# Editing an antibody Fv against a YlbF family regulator

The binder, an antibody Fv, covered a helical surface of a YlbF family regulator from Bacillota, where aromatic and aliphatic side chains lay beside a stretch rich in arginine.

Target sequence: MNAYDKGTELARALKESDEFKALGKARRELDTDAGARDMVKDFLRKQMEMQIEVMSGKADVKAKQDSLQKLGELLSLNARARDYISAYFRFQQVMQDIYKMIGDAVGEGMDPFAEK

Starting design: VH: DVQLQESGPSLVKPSQTLSLTCSVTGDSVALDFWSWIRKFPGNRLEYMGYVFFRGGAVYNPSLKSRISITRDTSKNQYYLDLNSVTTEDTATYYCANVPGEYWGQGTLVTVSA VL: DIVLTQSPATLSVTPGNSVSLSCRASQSVRNDLHWYQQKSHESPRLLIKAASERLSGIPSRFSGSGSGTDFTLSINSVETEDFGMYFCQQYNQVPLTFGGGTKLEIK

This is the structural model for those sequences.
């Protein structure tokens, strides 16, 4: 049993998943609409900027709420942007679940302070 | 399978706040767009608004001053609050995902003195 | 707001015959249009998304066509279970709006 062989099988399973297929379809629709693609880029950038502000402790409640309102306004303008964002986060959840499974399986060995 | 279920009062007095809960099983409220839609007597449907990840919401402008859609991801529920109701708010209220692949059964809310 | 006008308001049909239901948008919604069926005492049921994409489990006698402002739901060989209300709904822009519905009833 080789970890790299299993990694290849996992990658294939991910590419065949319903979540990845939905993301691919939504991406192809997004690529037909430059305005929608720009909205998605702006949405993801704003979300990342807000997350960094929260993690650094600089965000306040009003700034967070204003950012969410602006994200909602961007999403109101284009169905293709909304569809892509939904598929994107659903697939990201699959990836996060897999990362958690791997981390749980090997986390004890990677922690020199863990007890057996 | 994804299932949605509305709950809340069936009778509300004018000027009060209508508060409804949608309970979701089989999917995460955190991961999708979740909407409230109502059907008036006479079969007219109105899209009230939706809430999305991180708790942002988009509202029908006709309701913007009176409506709030919120969520609680730990309970896997989302909520409708409609302030200052009148008899014109009498309708069957549905929760549904966007684009409407899954719907609750609907709950009739009557606004009456 | 984008207004969706459905016609006819009521359509009487003998089972076995075919029908077409119209939905016209006040401005282009591209292909961002859904069709729903709502039978008596039931919740709406999504039939067709994105103008023409039939959902899994929906009988092949249902089909959708059109783009821009002019959309059609076709039902070939209507069955008794098909009677009820049909709504179109645009999702091109907020507010998302529904048509007024077409009632399909037995002749």
């Amino acid at each position: 049993m080789n970890a790299y062989d299993k990694g290849t099988e996992l990658a294939r399973a991910l590419k065949e998943s319903d979540e990845f297929k939905a993301l691919g379809k939504a991406r192809r629709e997004l690529d037909t609409d430059a305005g929608a693609r720009d909205m998605v880029k702006d949405f993801l950038r704003k979300q990342m900027e807000m997350q960094i502000e929260v993690m650094s402790g600089k965000a306040d409640v009003k700034a967070k709420q204003d950012s969410l309102q602006k994200l909602g306004e961007l999403l109101s303008l284009n169905a293709r942007a909304r569809d892509y964002i939904s598929a994107y986060f659903r697939f990201q959840q699959v990836m996060q679940d897999i990362y958690k499974m791997i981390g749980d399986a090997v986390g004890e060995g990677m922690d020199p302070f863990a007890e057996k | 399978d994804v299932q949605l279920q509305e709950s809340g009062p069936s009778l509300v007095k004018p000027s009060q706040t209508l508060s409804l809960t949608c309970s979701v099983t089989g999917d995460s409220v955190a991961l999708d767009f979740w909407s409230w839609i109502r059907k008036f007597p006479g079969n007219r449907l109105e899209y009230m608004g939706y809430v999305f990840f991180r708790g942002g919401a988009v509202y029908n402008p006709s309701l913007k001053s009176r409506i709030s859609i919120t969520r609680d991801t730990s309970k896997n529920q989302y909520y409708l609050d409609l302030n200052s109701v009148t008899t014109e708010d009498t309708a069957t209220y549905y929760c549904a995902n966007v684009p409407g692949e899954y719907w609750g059964q609907g709950t009739l809310v009557t606004v009456s003195a | 707001d984008i207004v969706l006008t459905q016609s006819p308001a009521t359509l009487s049909v003998t089972p076995g015959n075919s029908v077409s239901l119209s939905c016209r948008a006040s401005q282009s919604v591209r292909n961002d249009l859904h069709w729903y069926q709502q039978k008596s005492h039931e919740s709406p049921r999504l039939l067709i998304k994105a103008a023409s994409e039939r959902l899994s489990g929906i009988p092949s006698r249902f089909s959708g066509s059109g783009s821009g402002t002019d959309f059609t739901l076709s039902i070939n060989s209507v069955e008794t279970e098909d009677f009820g209300m049909y709504f179109c709904q645009q999702y091109n822009q907020v507010p998302l709006t529904f048509g007024g519905g077409t009632k399909l009833e037995i002749k």

Every structure and binding outcome described here was computed, and none was measured. Heavy- and light-chain residues carry the prefixes H: and L: and are numbered sequentially along each chain; unprefixed residues belong to the target. Each round was compared with the reference, the best design up to that point.

## Round 1: L:V94P

L:Val94, in CDR-L3, had no consistent contact with the target. Replacing it with proline gave a large predicted gain, and the variant became the reference. L:Pro94 rested against Leu77, while H:Leu31 gained a backbone hydrogen bond to Ser86 and contact with Arg90. The ring may have stiffened the loop while covering a hydrophobic side chain.

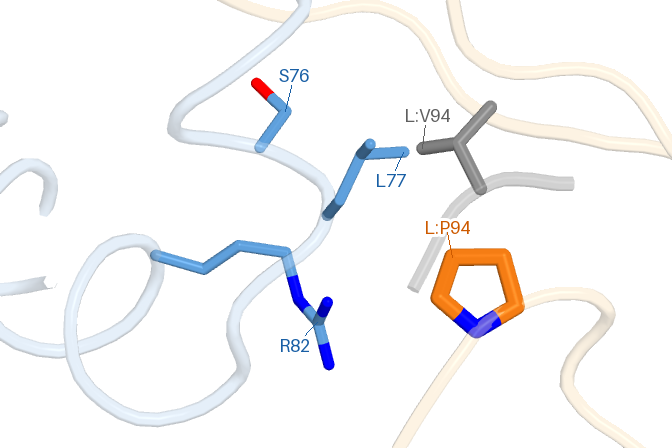
L:V94P beside Ser76, Leu77 and Arg82, with the old side chain gray, the new one orange and target residues blue. Dashes in these pictures mark polar contacts in a single prediction; the description keeps to bonds found in a majority of the models.

## Round 2: H:F53Y

In the reference, H:Phe53 of CDR-H2 lay against Phe43 and Ile85. Tyrosine was predicted to be beneficial and was carried forward. Its ring touched Phe43, Leu68 and Phe89. A polar tip may have suited this position, although no hydrogen bond appeared to confirm that.

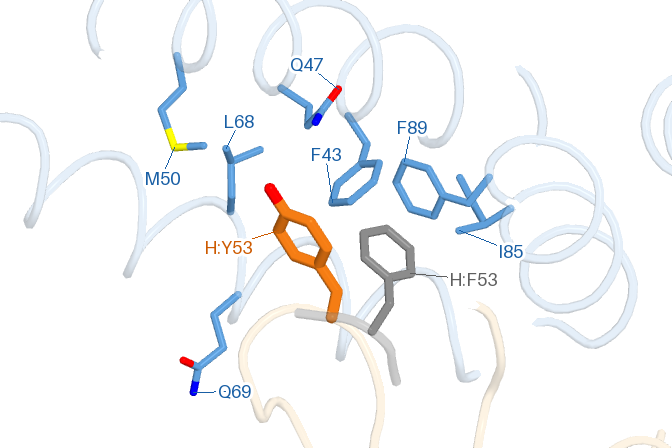
H:F53Y near Phe43, Leu68, Ile85 and Phe89.

## Round 3: H:R54S

The neighboring H:Arg54 lay along Gln65 and Gln69. Shortening it to serine was predicted to be strongly deleterious. Serine only grazed Gln69, and H:Phe52 shifted from Ile85 and Phe89 toward Gly72. The loop probably needed a bulkier side chain here to stay seated.

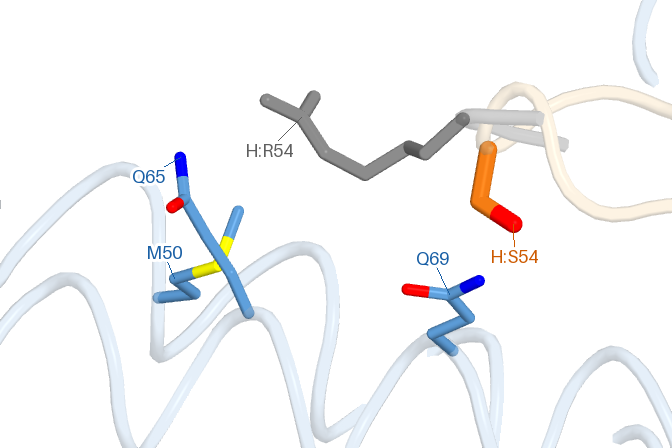
H:R54S with Met50, Gln65 and Gln69.

## Round 4: H:G55K

H:Gly55, also in CDR-H2, just brushed Gln69. Lysine was predicted to be neutral and was not kept. A backbone hydrogen bond to Gln69 formed and nearby aromatic residues gained contacts, but H:Leu31 lost Ser86, Arg90 and Gln93. These changes may have canceled out.

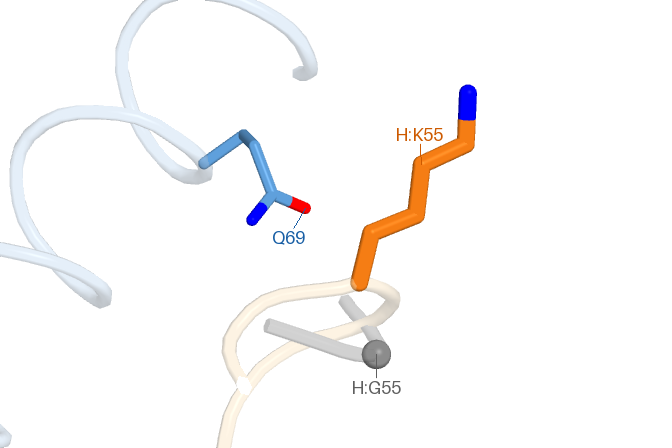
H:G55K near Gln69, with the old binder laid onto the new pose.

## Round 5: L:D32G

L:Asp32, in CDR-L1, formed a salt bridge with Arg80. The change to glycine brought a predicted loss. Glycine made no lasting contact, and the hydrogen bond to Arg80 passed from L:Asn31 to L:Asn92. An uncharged partner apparently could not replace the carboxylate.

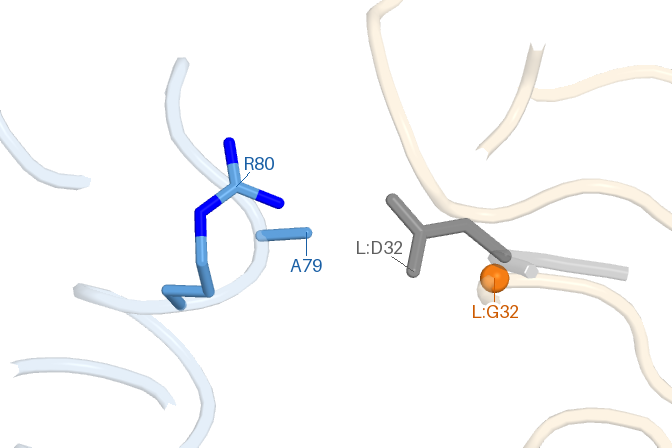
L:D32G beside Ala79 and Arg80.

## Round 6: H:D32Y

H:Asp32, in CDR-H1, hydrogen-bonded to Ser86 and lay against Arg90 in a salt bridge. With tyrosine, the predicted loss was large. The ring touched Ser86, Phe89 and Arg90, but the charge pair was gone and H:Leu31 lost its hold on the same helix. Aromatic bulk seemed a poor substitute for a compact acid.

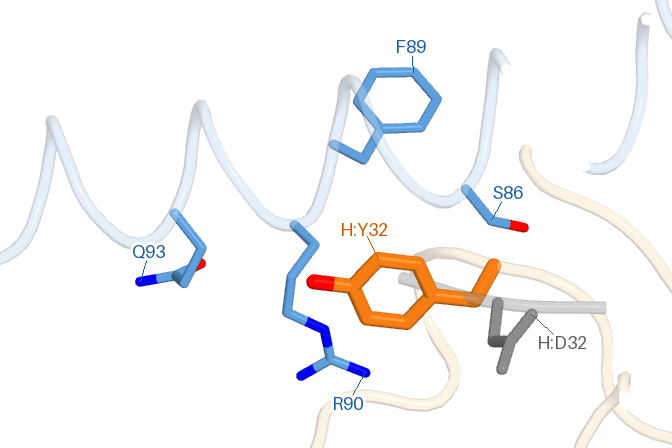
H:D32Y with Ser86, Phe89, Arg90 and Gln93.

## Round 7: H:Y53W

H:Tyr53 contacted Phe43, Leu68 and Phe89. Enlarging it to tryptophan was predicted to be deleterious. The indole retained both phenylalanines but not Leu68, and may have fitted the site less comfortably.

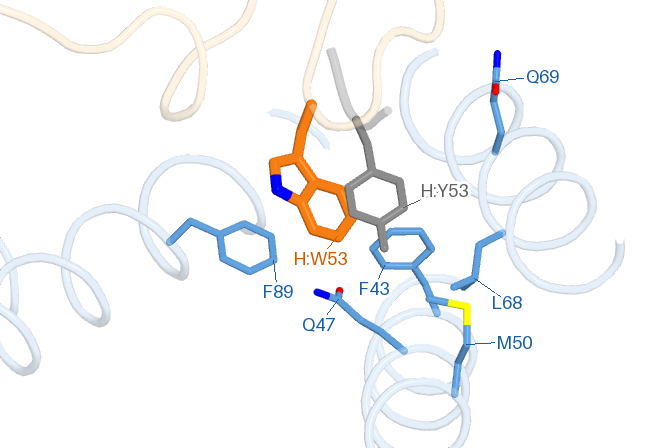
H:Y53W among Phe43, Leu68 and Phe89.

## Round 8: H:Y53Q

The same tyrosine, with its hydrophobic contacts, was next exchanged for glutamine. The edit was predicted to be neutral, so tyrosine stayed. Glutamine had no persistent target contact, which meant that packing alone could not explain this position. A polar end, shared by tyrosine and glutamine, may have mattered more than ring area.

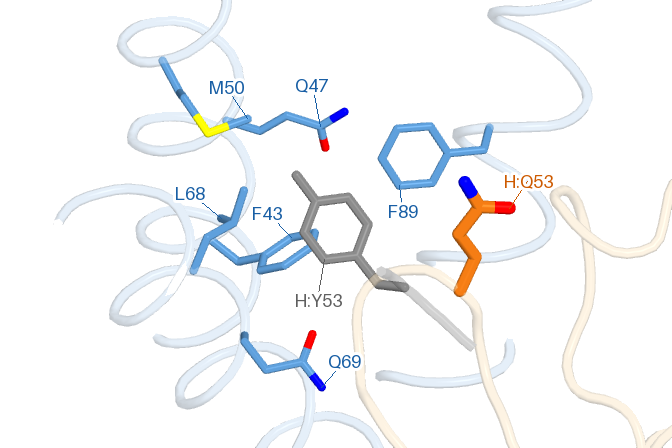
H:Y53Q near Phe43, Gln47, Leu68 and Phe89.

## Round 9: L:L96K

L:Leu96, in CDR-L3, made only glancing contact with Arg82. Lysine was predicted to be severely deleterious. The complex could not be modeled reliably, so no new contacts could be assigned. A positive charge might have repelled Arg82 or disturbed the junction of the antibody chains.

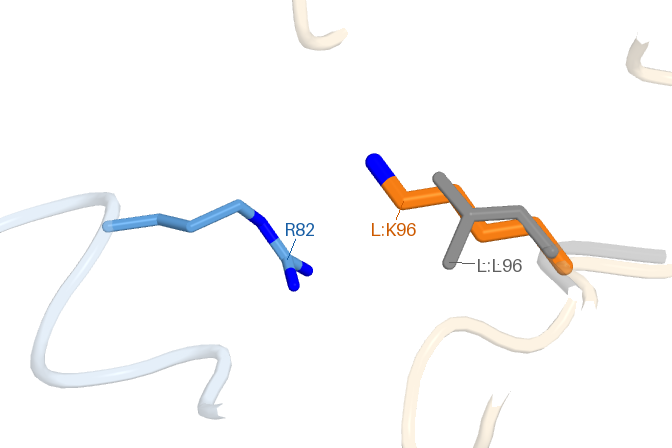
L:L96K near Arg82, with the variant laid onto the earlier design's pose.

## Round 10: H:F33L

H:Phe33, in CDR-H1, pressed against Ser76 and Arg82. A large predicted loss followed its replacement by leucine, and the binder's placement became uncertain. The flat ring may have offered Arg82 a surface that a branched side chain could not.

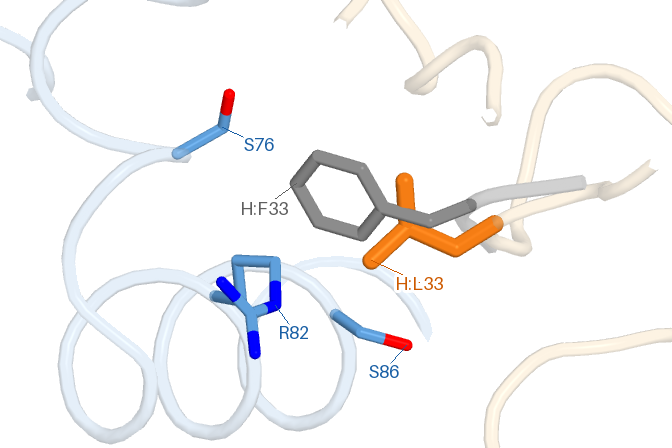
H:F33L near Ser76, Arg82 and Ser86, with the variant laid onto the earlier design's pose.

## Round 11: H:P99R

H:Pro99, in CDR-H3, did not regularly reach the target. Arginine produced a predicted gain and entered the reference. It formed a salt bridge with Asp83, and H:Tyr50 and H:Val58 settled against Ser76. The new charge pair probably outweighed both the nearness of the positive Arg90 and the loss of the backbone hydrogen bond between L:Tyr91 and Arg82.

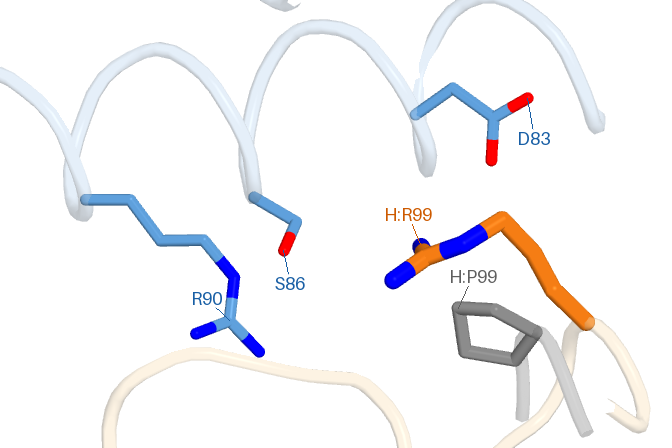
H:P99R with Asp83, Ser86 and Arg90.

## Round 12: H:Y50K

H:Tyr50, in CDR-H2, lay against Arg82 and Ser76, hydrogen-bonding to the former and to the backbone of the latter. Lysine was predicted to be highly deleterious. It kept the bond to Ser76 but put a positive charge beside Arg82, while H:Val58 left Ser76 and Leu77. Repulsion and the missing ring were both plausible causes.

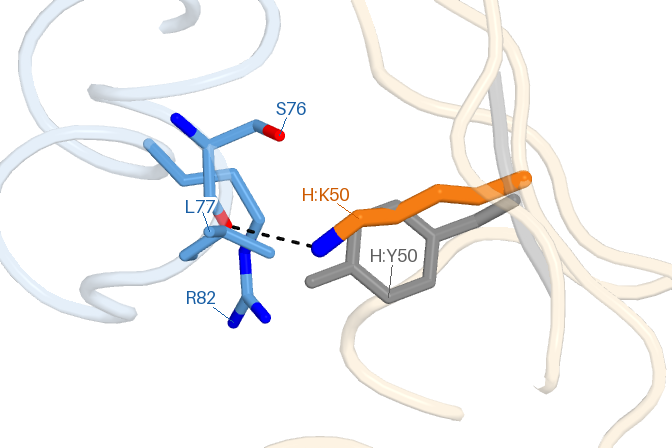
H:Y50K beside Ser76, Leu77 and Arg82.

## Round 13: H:V98T

H:Val98, in CDR-H3, also leaned on Arg82. The similarly shaped threonine gave neither a predicted gain nor a loss, and valine was retained. Contact with Arg82 became faint, suggesting that it had contributed little.

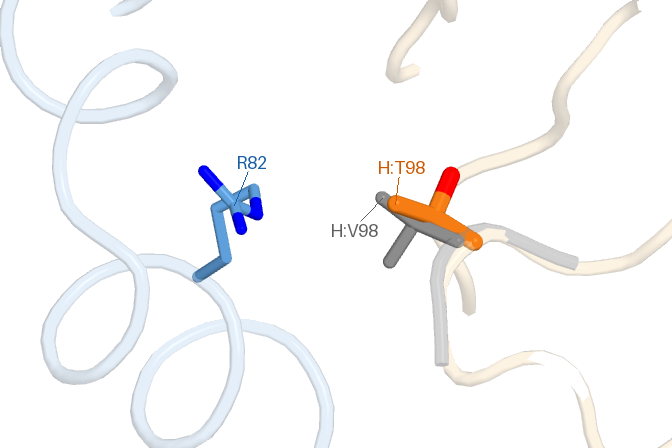
H:V98T next to Arg82.

## Round 14: H:F33I

H:Phe33, still against Ser76 and Arg82, was changed to isoleucine. The predicted loss was large, and no dependable binding geometry emerged. Taken with the leucine result, this suggested that hydrophobicity was insufficient without the ring's size or flatness.

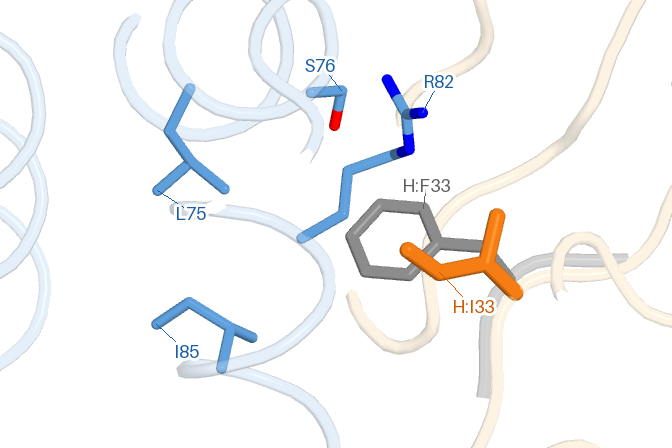
H:F33I near Leu75, Ser76, Arg82 and Ile85, with the variant laid onto the earlier design's pose.

## Round 15: H:R54I

In the current reference, H:Arg54 rested on Phe89. Isoleucine was predicted to be neutral and was not adopted. It met Phe43 and Leu68 instead. Given the earlier serine result, this position seemed to need bulk rather than positive charge.

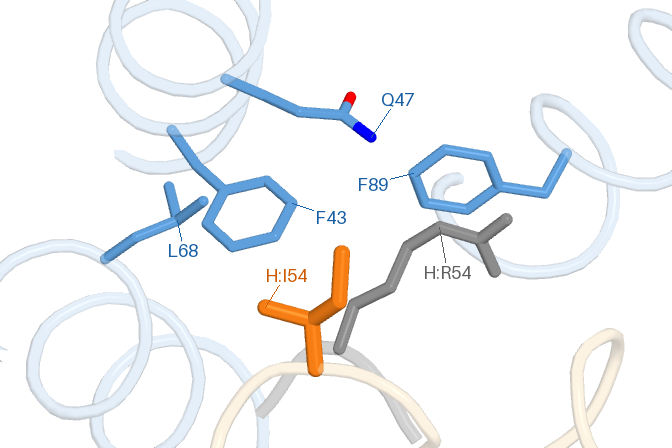
H:R54I among Phe43, Gln47, Leu68 and Phe89.

## Round 16: H:F52N

H:Phe52, in CDR-H2, covered Ile85 and Phe89. Asparagine caused a large predicted loss. The binder moved on the target, bringing H:Asn52 to Met39 and breaking contacts of H:Leu31, H:Arg54 and H:Val58. A small amide probably could not anchor the loop on this hydrophobic patch.

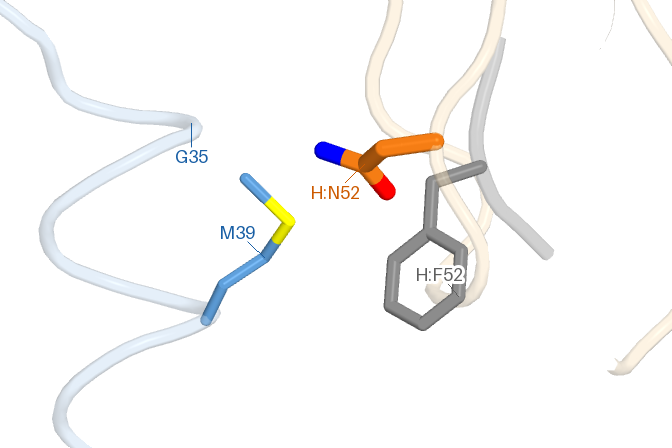
H:F52N near Gly35 and Met39, with the old binder laid onto the new pose.

## The resulting design

The best design, from round 11, combined L:V94P/H:F53Y/H:P99R. It showed a large predicted gain over the start, and its interface was modeled with confidence.

Final design: VH: DVQLQESGPSLVKPSQTLSLTCSVTGDSVALDFWSWIRKFPGNRLEYMGYVFYRGGAVYNPSLKSRISITRDTSKNQYYLDLNSVTTEDTATYYCANVRGEYWGQGTLVTVSA VL: DIVLTQSPATLSVTPGNSVSLSCRASQSVRNDLHWYQQKSHESPRLLIKAASERLSGIPSRFSGSGSGTDFTLSINSVETEDFGMYFCQQYNQPPLTFGGGTKLEIK

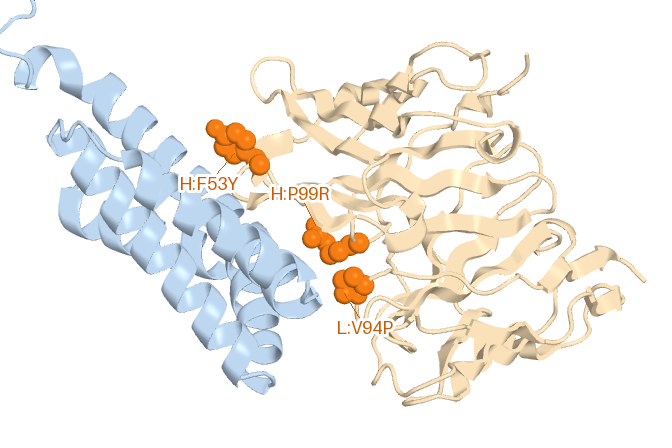
The final complex, with the target pale blue, the binder pale orange and side chains differing from the start as orange spheres.

## What the predictions favored on this target

The predictions favored aromatic rings at the center of the interface: H:Phe33 and H:Tyr50 against Ser76 and Arg82, and H:Phe52 on Ile85 and Phe89. Around them, they favored complementary charges, with L:Asp32 facing Arg80, H:Asp32 facing Arg90 and H:Arg99 reaching Asp83. Proline suited L:94, beside Leu77.

Other positions allowed more freedom. H:54 accepted arginine or isoleucine, and H:53 did better with tyrosine or glutamine than with tryptophan, although H:Tyr53 had no consistent contact in the final model.

The changes to avoid, according to the predictions, were removing the central rings, giving up either of those aspartates, shrinking H:54 to serine, and placing lysine near Arg82 at H:50 or L:96.